# Side-chain replacements in a minibinder for a bacterial terminase domain protein

The starting design is an 87-residue minibinder that the modelling cannot place reliably on its target, a bacterial protein containing a terminase ATPase subunit N-terminal domain. Every structure, gain, loss and neutral effect described here is estimated by computation, not measured.

Target sequence: MKKDKYYTIAENMYVEKFITVAEIARRIGVHERTIKRWKKDGDWSGKRKEFIEHFSLSKEDTFMQAKYMLQSFNVDLQNNHNIEPSRIYKFTNLLESVVRKEKEPMNIESFIRTIEKRTNIDKDIIDKIVDNLTDSD

Starting design: MKKIEKSDNLFNLLAQLVSSIHSGNKEKAYEAVKEIIEILNEEGVSDLDPDDKAKDLRGYFEDGDEDSIEEFMMILFFLIKKSVKNQ

Here is the predicted structure of the unmutated complex.
């Protein structure tokens, strides 16, 4: 009875509206345990992932992600924090996904300069990040 | 409240969140999440509870669930992009 009435609404709240299990439970008036069970049985996490993947990430969207990652590197450098290698690898993988079809050899500085041009990030910020990447070790 | 400053704050908050997640500054990450969601709610892009979403992120940290953290960041990016497009 409760599942027949509320399941599809609750699924949509989780999958497409990104609402938390706790908030769904409060809004529908169903125990949080029941929402957790529906989420597991219906694979709502997988459906949410598929919904997000249907957001076609244009080349411009990927450059915007790279912009935010570079700005976060600048925040770390301004606070005298090193940039962890795992974040550099994630950034490089993002760039490779954008330029994979380019037939030019990968050059991380060249890709960073491309992001500078496309996103208008301050040149001084880019220069500091490039220097940090080349002087690391 | 100036719209230009809200957009600048939203981008700065996203950068602070990314940095805080990777540096392990959990309290700064939770604060950034709450402020981002409050702005997105004001723009009509989302209808999320800021405290609930910060609690989600906290659970992912406690569990070491890097895949969920990555998904969490993609959701915020999608909502931010939607907010920028609506302006």
């Amino acid at each position: 009875m409760k599942k027949d009435k509320y399941y599809t609404i609750a699924e949509n709240m989780y999958v497409e509206k990104f609402i938390t299990v706790a908030e769904i439970a409060r809004r529908i008036g169903v125990h949080e345990r029941t929402i957790k069970r529906w989420k597991k049985d219906g694979d709502w996490s997988g459906k949410r992932k598929e919904f997000i993947e249907h957001f076609s990430l244009s080349k411009e969207d990927t450059f915007m992600q790279a912009k935010y990652m570079l700005q976060s590197f600048n925040v770390d450098l301004q606070n005298n924090h090193n940039i962890e290698p795992s974040r550099i690898y994630k950034f490089t993988n993002l760039l490779e996904s954008v330029v994979r079809k380019e037939k030019e050899p990968m050059n991380i500085e060249s890709f960073i300069r491309t992001i500078e041009k496309r996103t208008n990030i301050d040149k001084d910020i880019i220069d500091k990040i490039v220097d940090n990447l080349t002087d690391s070790d | 409240m100036k719209k230009i400053e809200k957009s600048d704050n939203l981008f700065n908050l996203l950068a602070q969140l990314v940095s805080s997640i990777h540096s392990g500054n959990k309290e700064k990450a939770y604060e950034a999440v709450k402020e981002i969601i409050e702005i997105l709610n004001e723009e009509g892009v989302s209808d999320l509870d800021p405290d609930d979403k910060a609690k989600d992120l906290r659970g992912y940290f406690e569990d070491g669930d890097e895949d969920s953290i990555e998904e969490f960041m993609m959701i915020l990016f999608f909502l931010i992009k939607k907010s920028v497009k609506n302006q």

Each mutant is compared with the reference, the best design up to that point.

## Leu48 to Trp

Replacing the binder's loop residue Leu48 with Trp lowers predicted affinity. Neither version settles into a dependable position on the target, so no contact can be blamed on the larger side chain. Leucine stays.

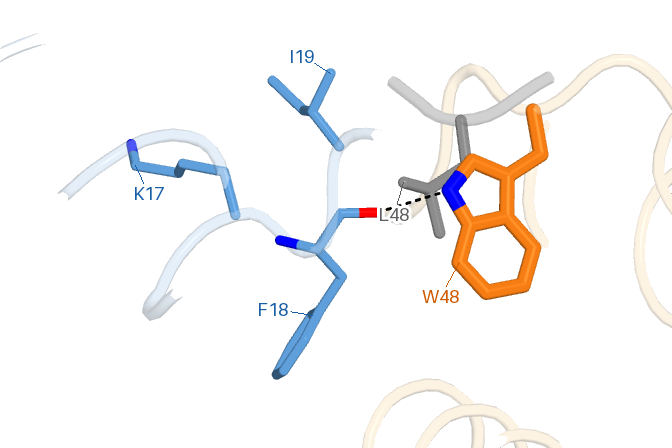
Leu48 to Trp near target Lys17, Phe18 and Ile19, with the old side chain gray, the new one orange and target residues blue. These views use one predicted model apiece and draw its polar contacts as dashes; some don't hold up in repeat predictions, and the text doesn't count them.

## Glu71 to Phe

Glu71 to Phe, in the binder's fourth helix, is computed to be unfavorable. An aromatic ring takes the place of a negative charge, but the binding mode remains uncertain and offers no explanation. The reference is unchanged.

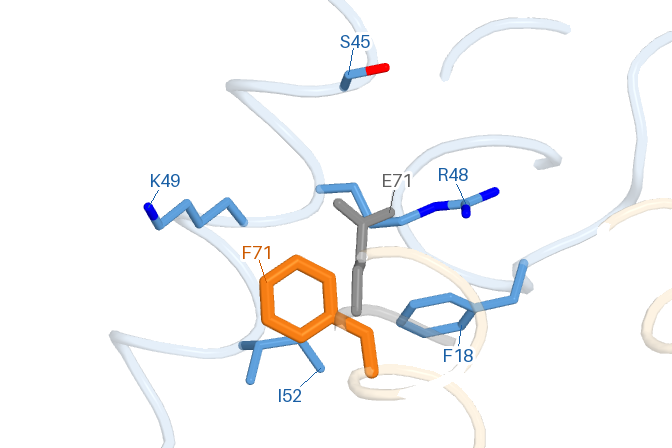
Glu71 to Phe, with target Phe18, Ser45, Arg48, Lys49 and Ile52.

## Phe11 to Ile

With Phe11 to Ile in the binder's first helix, predicted affinity rises. A defined binding mode now emerges, with Ile11 resting against the target's Met64, Lys67 and Tyr68. The smaller, branched side chain may fit this largely nonpolar patch better than a rigid ring. This mutant becomes the reference.

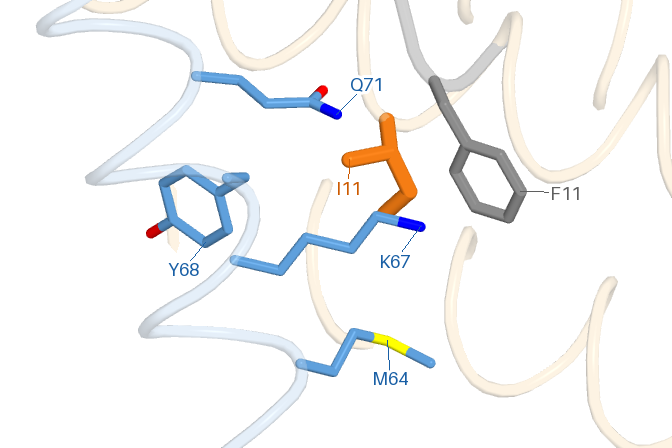
Phe11 to Ile, with target Met64, Lys67, Tyr68 and Gln71.

## Asp56 to Glu

Asp56 to Glu, in the third helix, is predicted to be helpful. The aspartate only grazes the target's Thr20, whereas the glutamate lies against it. The extra methylene group probably supplies the reach while preserving the charge. Glu56 is carried forward.

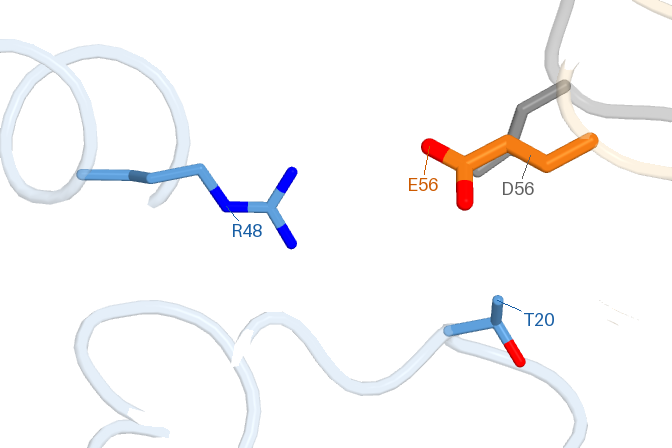
Asp56 to Glu, with target Thr20 and Arg48.

## Val18 to Thr

Replacing the binder's Val18 with Thr leaves predicted affinity essentially unchanged. In the first helix, valine contacts the target's Tyr68 and Ser72. Threonine, similar in shape but polar, keeps only Ser72, and binder Glu56 loses its contact with target Thr20. These losses appear to cost little, and valine is retained.

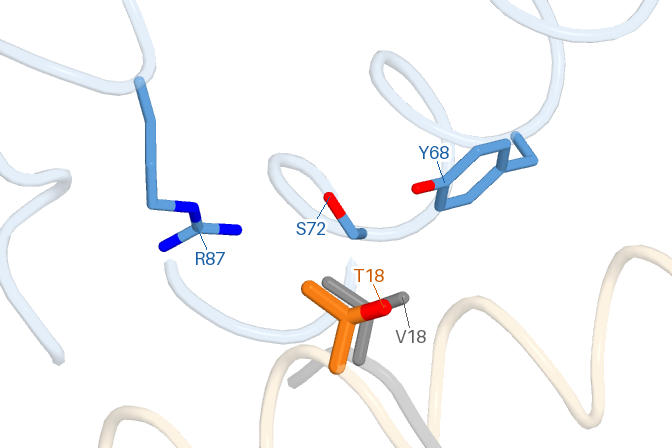
Val18 to Thr, with target Tyr68, Ser72 and Arg87.

## Leu48 to Val

The Leu48 to Val mutant is predicted to bind much more weakly. In the reference, this loop leucine lies against the target's Ile19; with valine, the binder no longer has a reliable placement. The shorter side chain may be unable to anchor the loop in this sequence. The replacement is dropped.

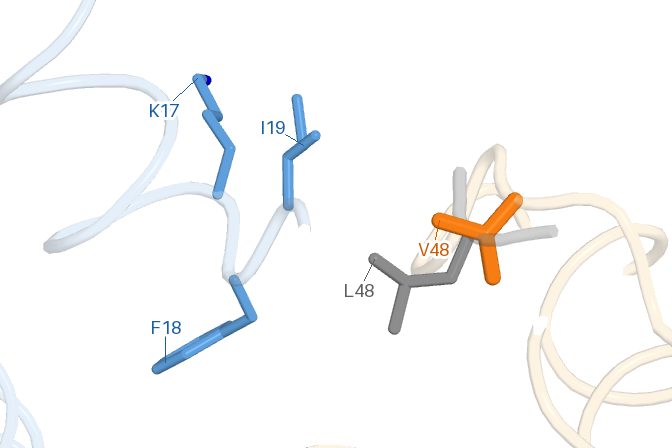
Leu48 to Val, with target Lys17, Phe18 and Ile19.

## Ser19 to Lys

Predicted affinity falls when Ser19, in the binder's first helix, becomes Lys. Serine touches the target's Val75 and hydrogen-bonds to Asp76. Lysine could in principle pair with that aspartate, yet it finds no lasting partner.

Along the same helix, binder Asp8 and Ile11 lose target Lys67, and binder Asn12 loses its hydrogen bond to target Gln71. The long side chain seems to disturb how the helix sits, and Ser19 stays.

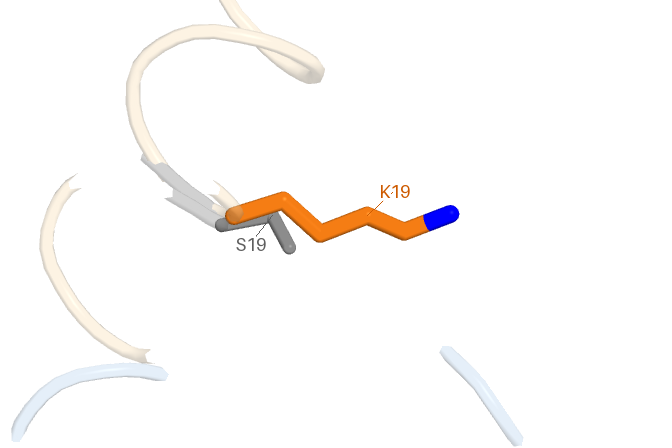
Ser19 to Lys, with the old binder overlaid on the new pose and no target residue near enough to draw.

## Glu71 to Asp

Shortening the binder's Glu71 to Asp is predicted to be harmless, though no improvement. Its salt bridge shifts from the target's Arg48 to Lys49, while binder Glu56 takes up Arg48. Neighboring positive charges apparently let either acid find a partner. The reference keeps glutamate.

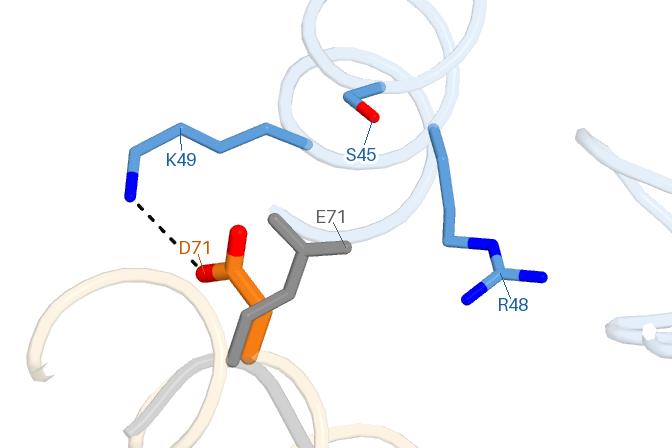
Glu71 to Asp, with target Ser45, Arg48 and Lys49.

## Leu14 to Asp

Leu14 to Asp, in the first helix, is predicted to be harmful. Leucine lies against the target's Tyr68, which the short, charged aspartate hardly reaches. Binder Asp8 and Ile11 again lose target Lys67, and Asn12 loses target Gln71.

A new hydrogen bond from binder His22 to target Arg87 does not compensate. The tyrosine ring probably needs a nonpolar neighbor here, and leucine is kept.

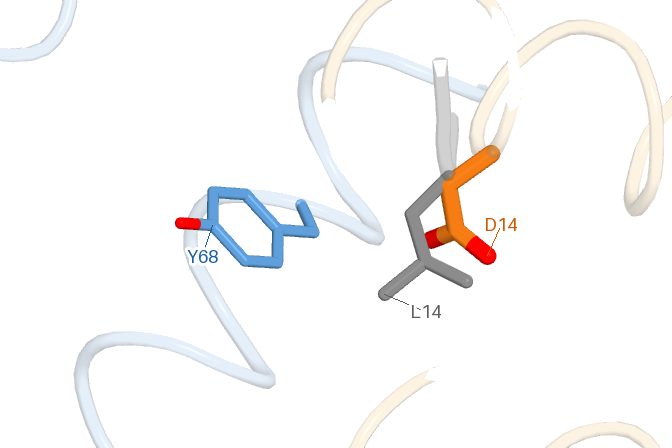
Leu14 to Asp, with target Tyr68.

## Met73 to Glu

Predicted affinity is higher with Met73 to Glu in the fourth helix. Neither side chain makes a persistent contact with the target, so the interface does not explain the gain. An effect on the binder's own helix or overall charge is possible. This mutant is the new reference.

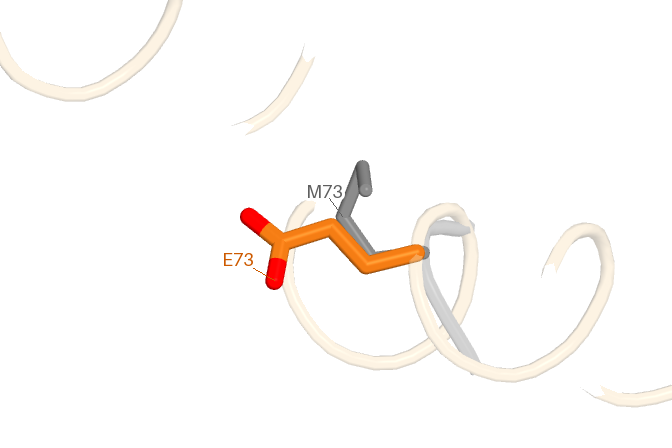
Met73 to Glu, with no target residue near enough to draw.

## Val18 to Thr in the Glu73 background

Val18 to Thr is again computed to be neutral. This time threonine preserves valine's contacts with the target's Tyr68 and Ser72 and adds a hydrogen bond to Tyr68, while binder Ile80 gains contact with target Met64. Additional contacts need not raise predicted affinity, perhaps because a hydroxyl must give up water to make them. Valine stays.

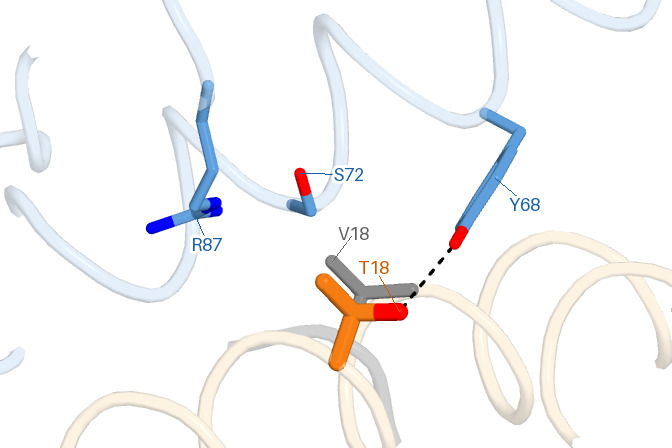
Val18 to Thr, with target Tyr68, Ser72 and Arg87.

## Ala15 to Leu

When Ala15 in the first helix becomes Leu, predicted affinity falls sharply. Alanine fits against the target's Gln71 and Ser72, but leucine keeps only Ser72. Binder Val18 loses target Ser72, Ser19 loses its hydrogen bond to target Asp76, and even binder Phe77 parts from target Met64.

Such widespread losses suggest that the bulky side chain wedges the two surfaces apart. Alanine is retained.

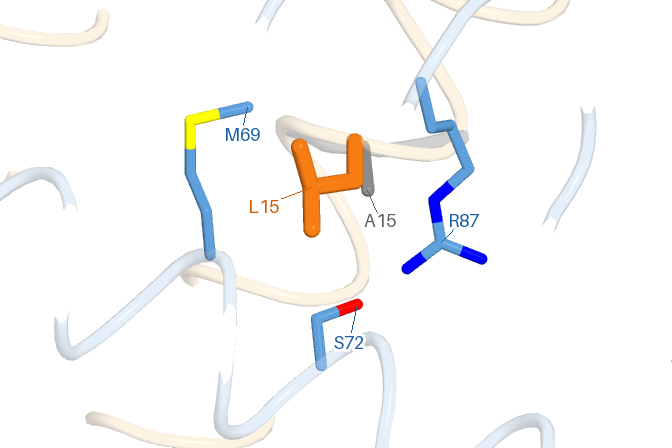
Ala15 to Leu, with the old binder overlaid on the new pose and target Met69, Ser72 and Arg87 drawn.

## Ile75 to Val

Ile75 to Val, in the fourth helix, is computed to be favorable. Valine keeps isoleucine's contacts with the target's Phe18 and Arg48 but gives up Ile52. Meanwhile binder Glu71 gains hydrogen bonds to target Tyr14 and Ser45, and binder Ser23 meets target His81. Removing a methyl group may let the binder settle more closely. Val75 joins the reference.

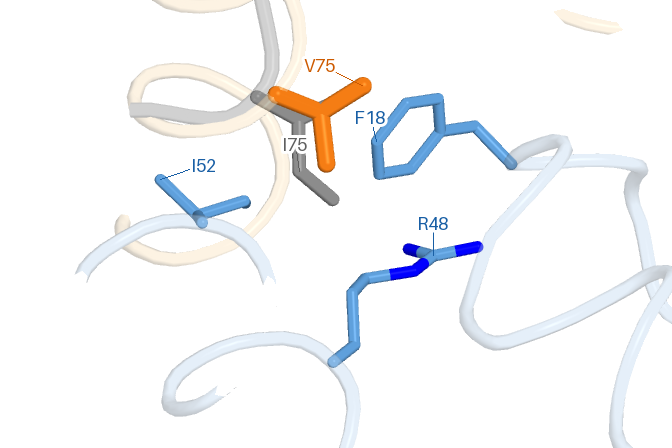
Ile75 to Val, with target Phe18, Arg48 and Ile52.

## Lys2 to Ser, Ser46 to Leu and Leu48 to Val

The mutant combining Lys2 to Ser, Ser46 to Leu and Leu48 to Val is predicted to bind more tightly. All three lie in binder loops. Position 2 has no stable target contact before or after. Leu46 reaches the target's Phe18, which serine did not engage, and Val48 keeps leucine's contact with target Ile19.

Elsewhere, binder Lys53 loses its hydrogen bond to the backbone of target Phe18, Glu56 leaves target Thr20, and Glu71 no longer rests against target Lys49.

Val48 alone was computed to be very unfavorable in an earlier reference, so its effect appears to depend on context. Leu46 may provide compensating nonpolar contact, but no single replacement can be credited. All three are carried forward.

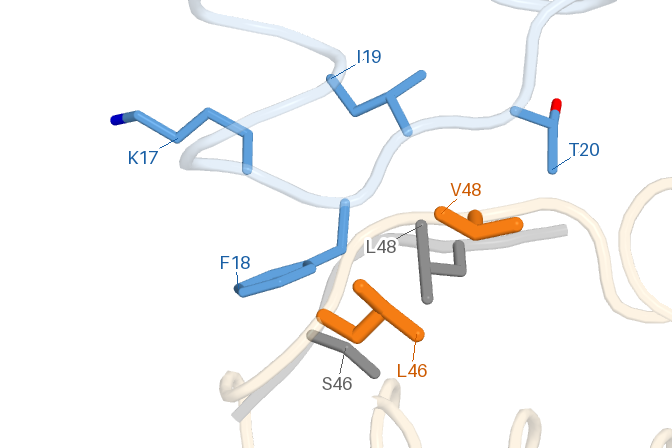
Leu48 to Val and Ser46 to Leu, with target Lys17, Phe18, Ile19 and Thr20.

## Lys53 to Ala

Lys53 to Ala, in the third helix, makes little difference to predicted affinity. It removes a positive charge close to the target's Arg48, leaving an alanine that just brushes target Thr20. Binder Val48 and Glu56 gain contact with Thr20, and Glu56 hydrogen-bonds to the backbone of target Val21. These apparent advantages bring no clear benefit, so lysine stays.

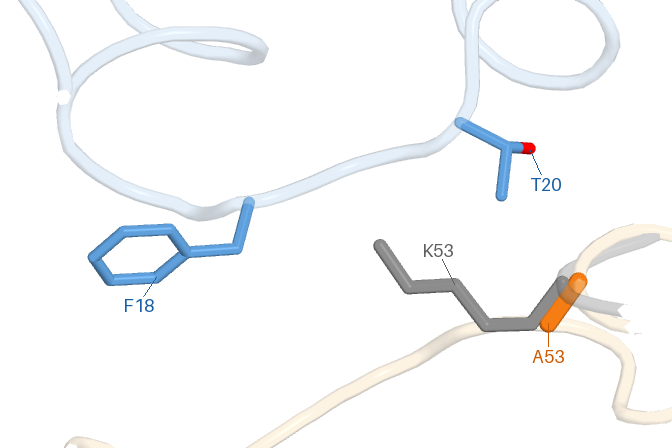
Lys53 to Ala, with target Phe18 and Thr20.

## Asp52 to Met

Predicted affinity is lower with Asp52 to Met, also in the third helix. Aspartate rests against the target's Thr20 and forms a salt bridge with Arg26, despite the nearby negative charge of Glu23. Methionine only skims these residues and Ala22.

Binder Glu56 regains target Thr20, but Leu46 loses target Phe18. The salt bridge probably outweighs the repulsion from Glu23, and aspartate is retained.

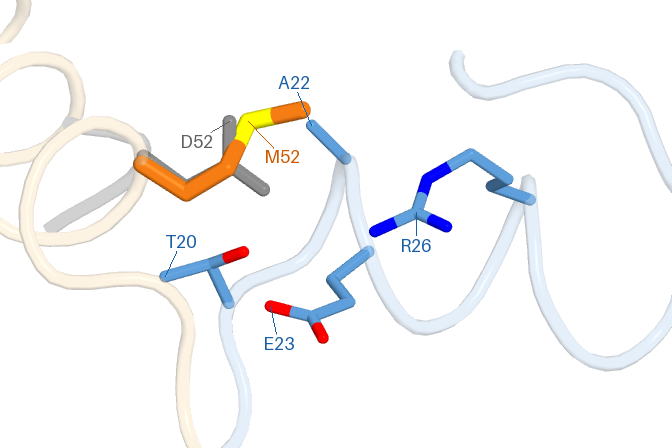
Asp52 to Met, with target Thr20, Ala22, Glu23 and Arg26.

## The resulting design

The best design carries Lys2 to Ser, Phe11 to Ile, Ser46 to Leu, Leu48 to Val, Asp56 to Glu, Met73 to Glu and Ile75 to Val. Its predicted affinity is much higher than that of the starting design, and its interface is modelled with confidence.

Final design: MSKIEKSDNLINLLAQLVSSIHSGNKEKAYEAVKEIIEILNEEGVLDVDPDDKAKELRGYFEDGDEDSIEEFEMVLFFLIKKSVKNQ

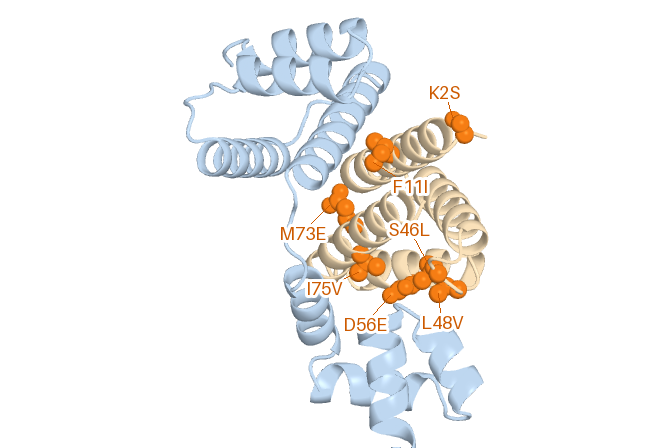
The final complex, with the target pale blue, the binder pale orange and side chains that differ from the start shown as orange spheres.

## What the predictions favor

Against the target helix running from Met64 to Asp76, the predictions favor a closely fitted first helix in the binder. It carries aliphatic side chains at positions 11 and 14, small ones at 15 and 19, and valine or threonine at 18. Binder Asp8, Asn12 and Ser19 add polar links to target Lys67, Gln71 and Asp76. Bulk at 15, lysine at 19 and aspartate at 14 are best avoided.

A second nonpolar patch centers on the target's Phe18, Ile19 and Ile52. It is covered by binder Leu46 and Val48 from the loop and by Met74, Val75, Phe78 and Leu79 from the fourth helix, whose Phe77 also reaches target Met64 and Tyr68. Of these, only positions 46, 48 and 75 were varied. Valine is preferred to isoleucine at 75, while valine at 48 appears in a favorable mutant only alongside other changes.

Around these patches, the models pair charges: binder Asp47 with target Arg27, Asp52 with target Arg26, Glu71 with target Arg48, and Lys85 with target Asp61. The predictions favor keeping acids at binder positions 52 and 71, where the nonpolar replacements tried lower predicted affinity, and they prefer glutamate at 56 and 73.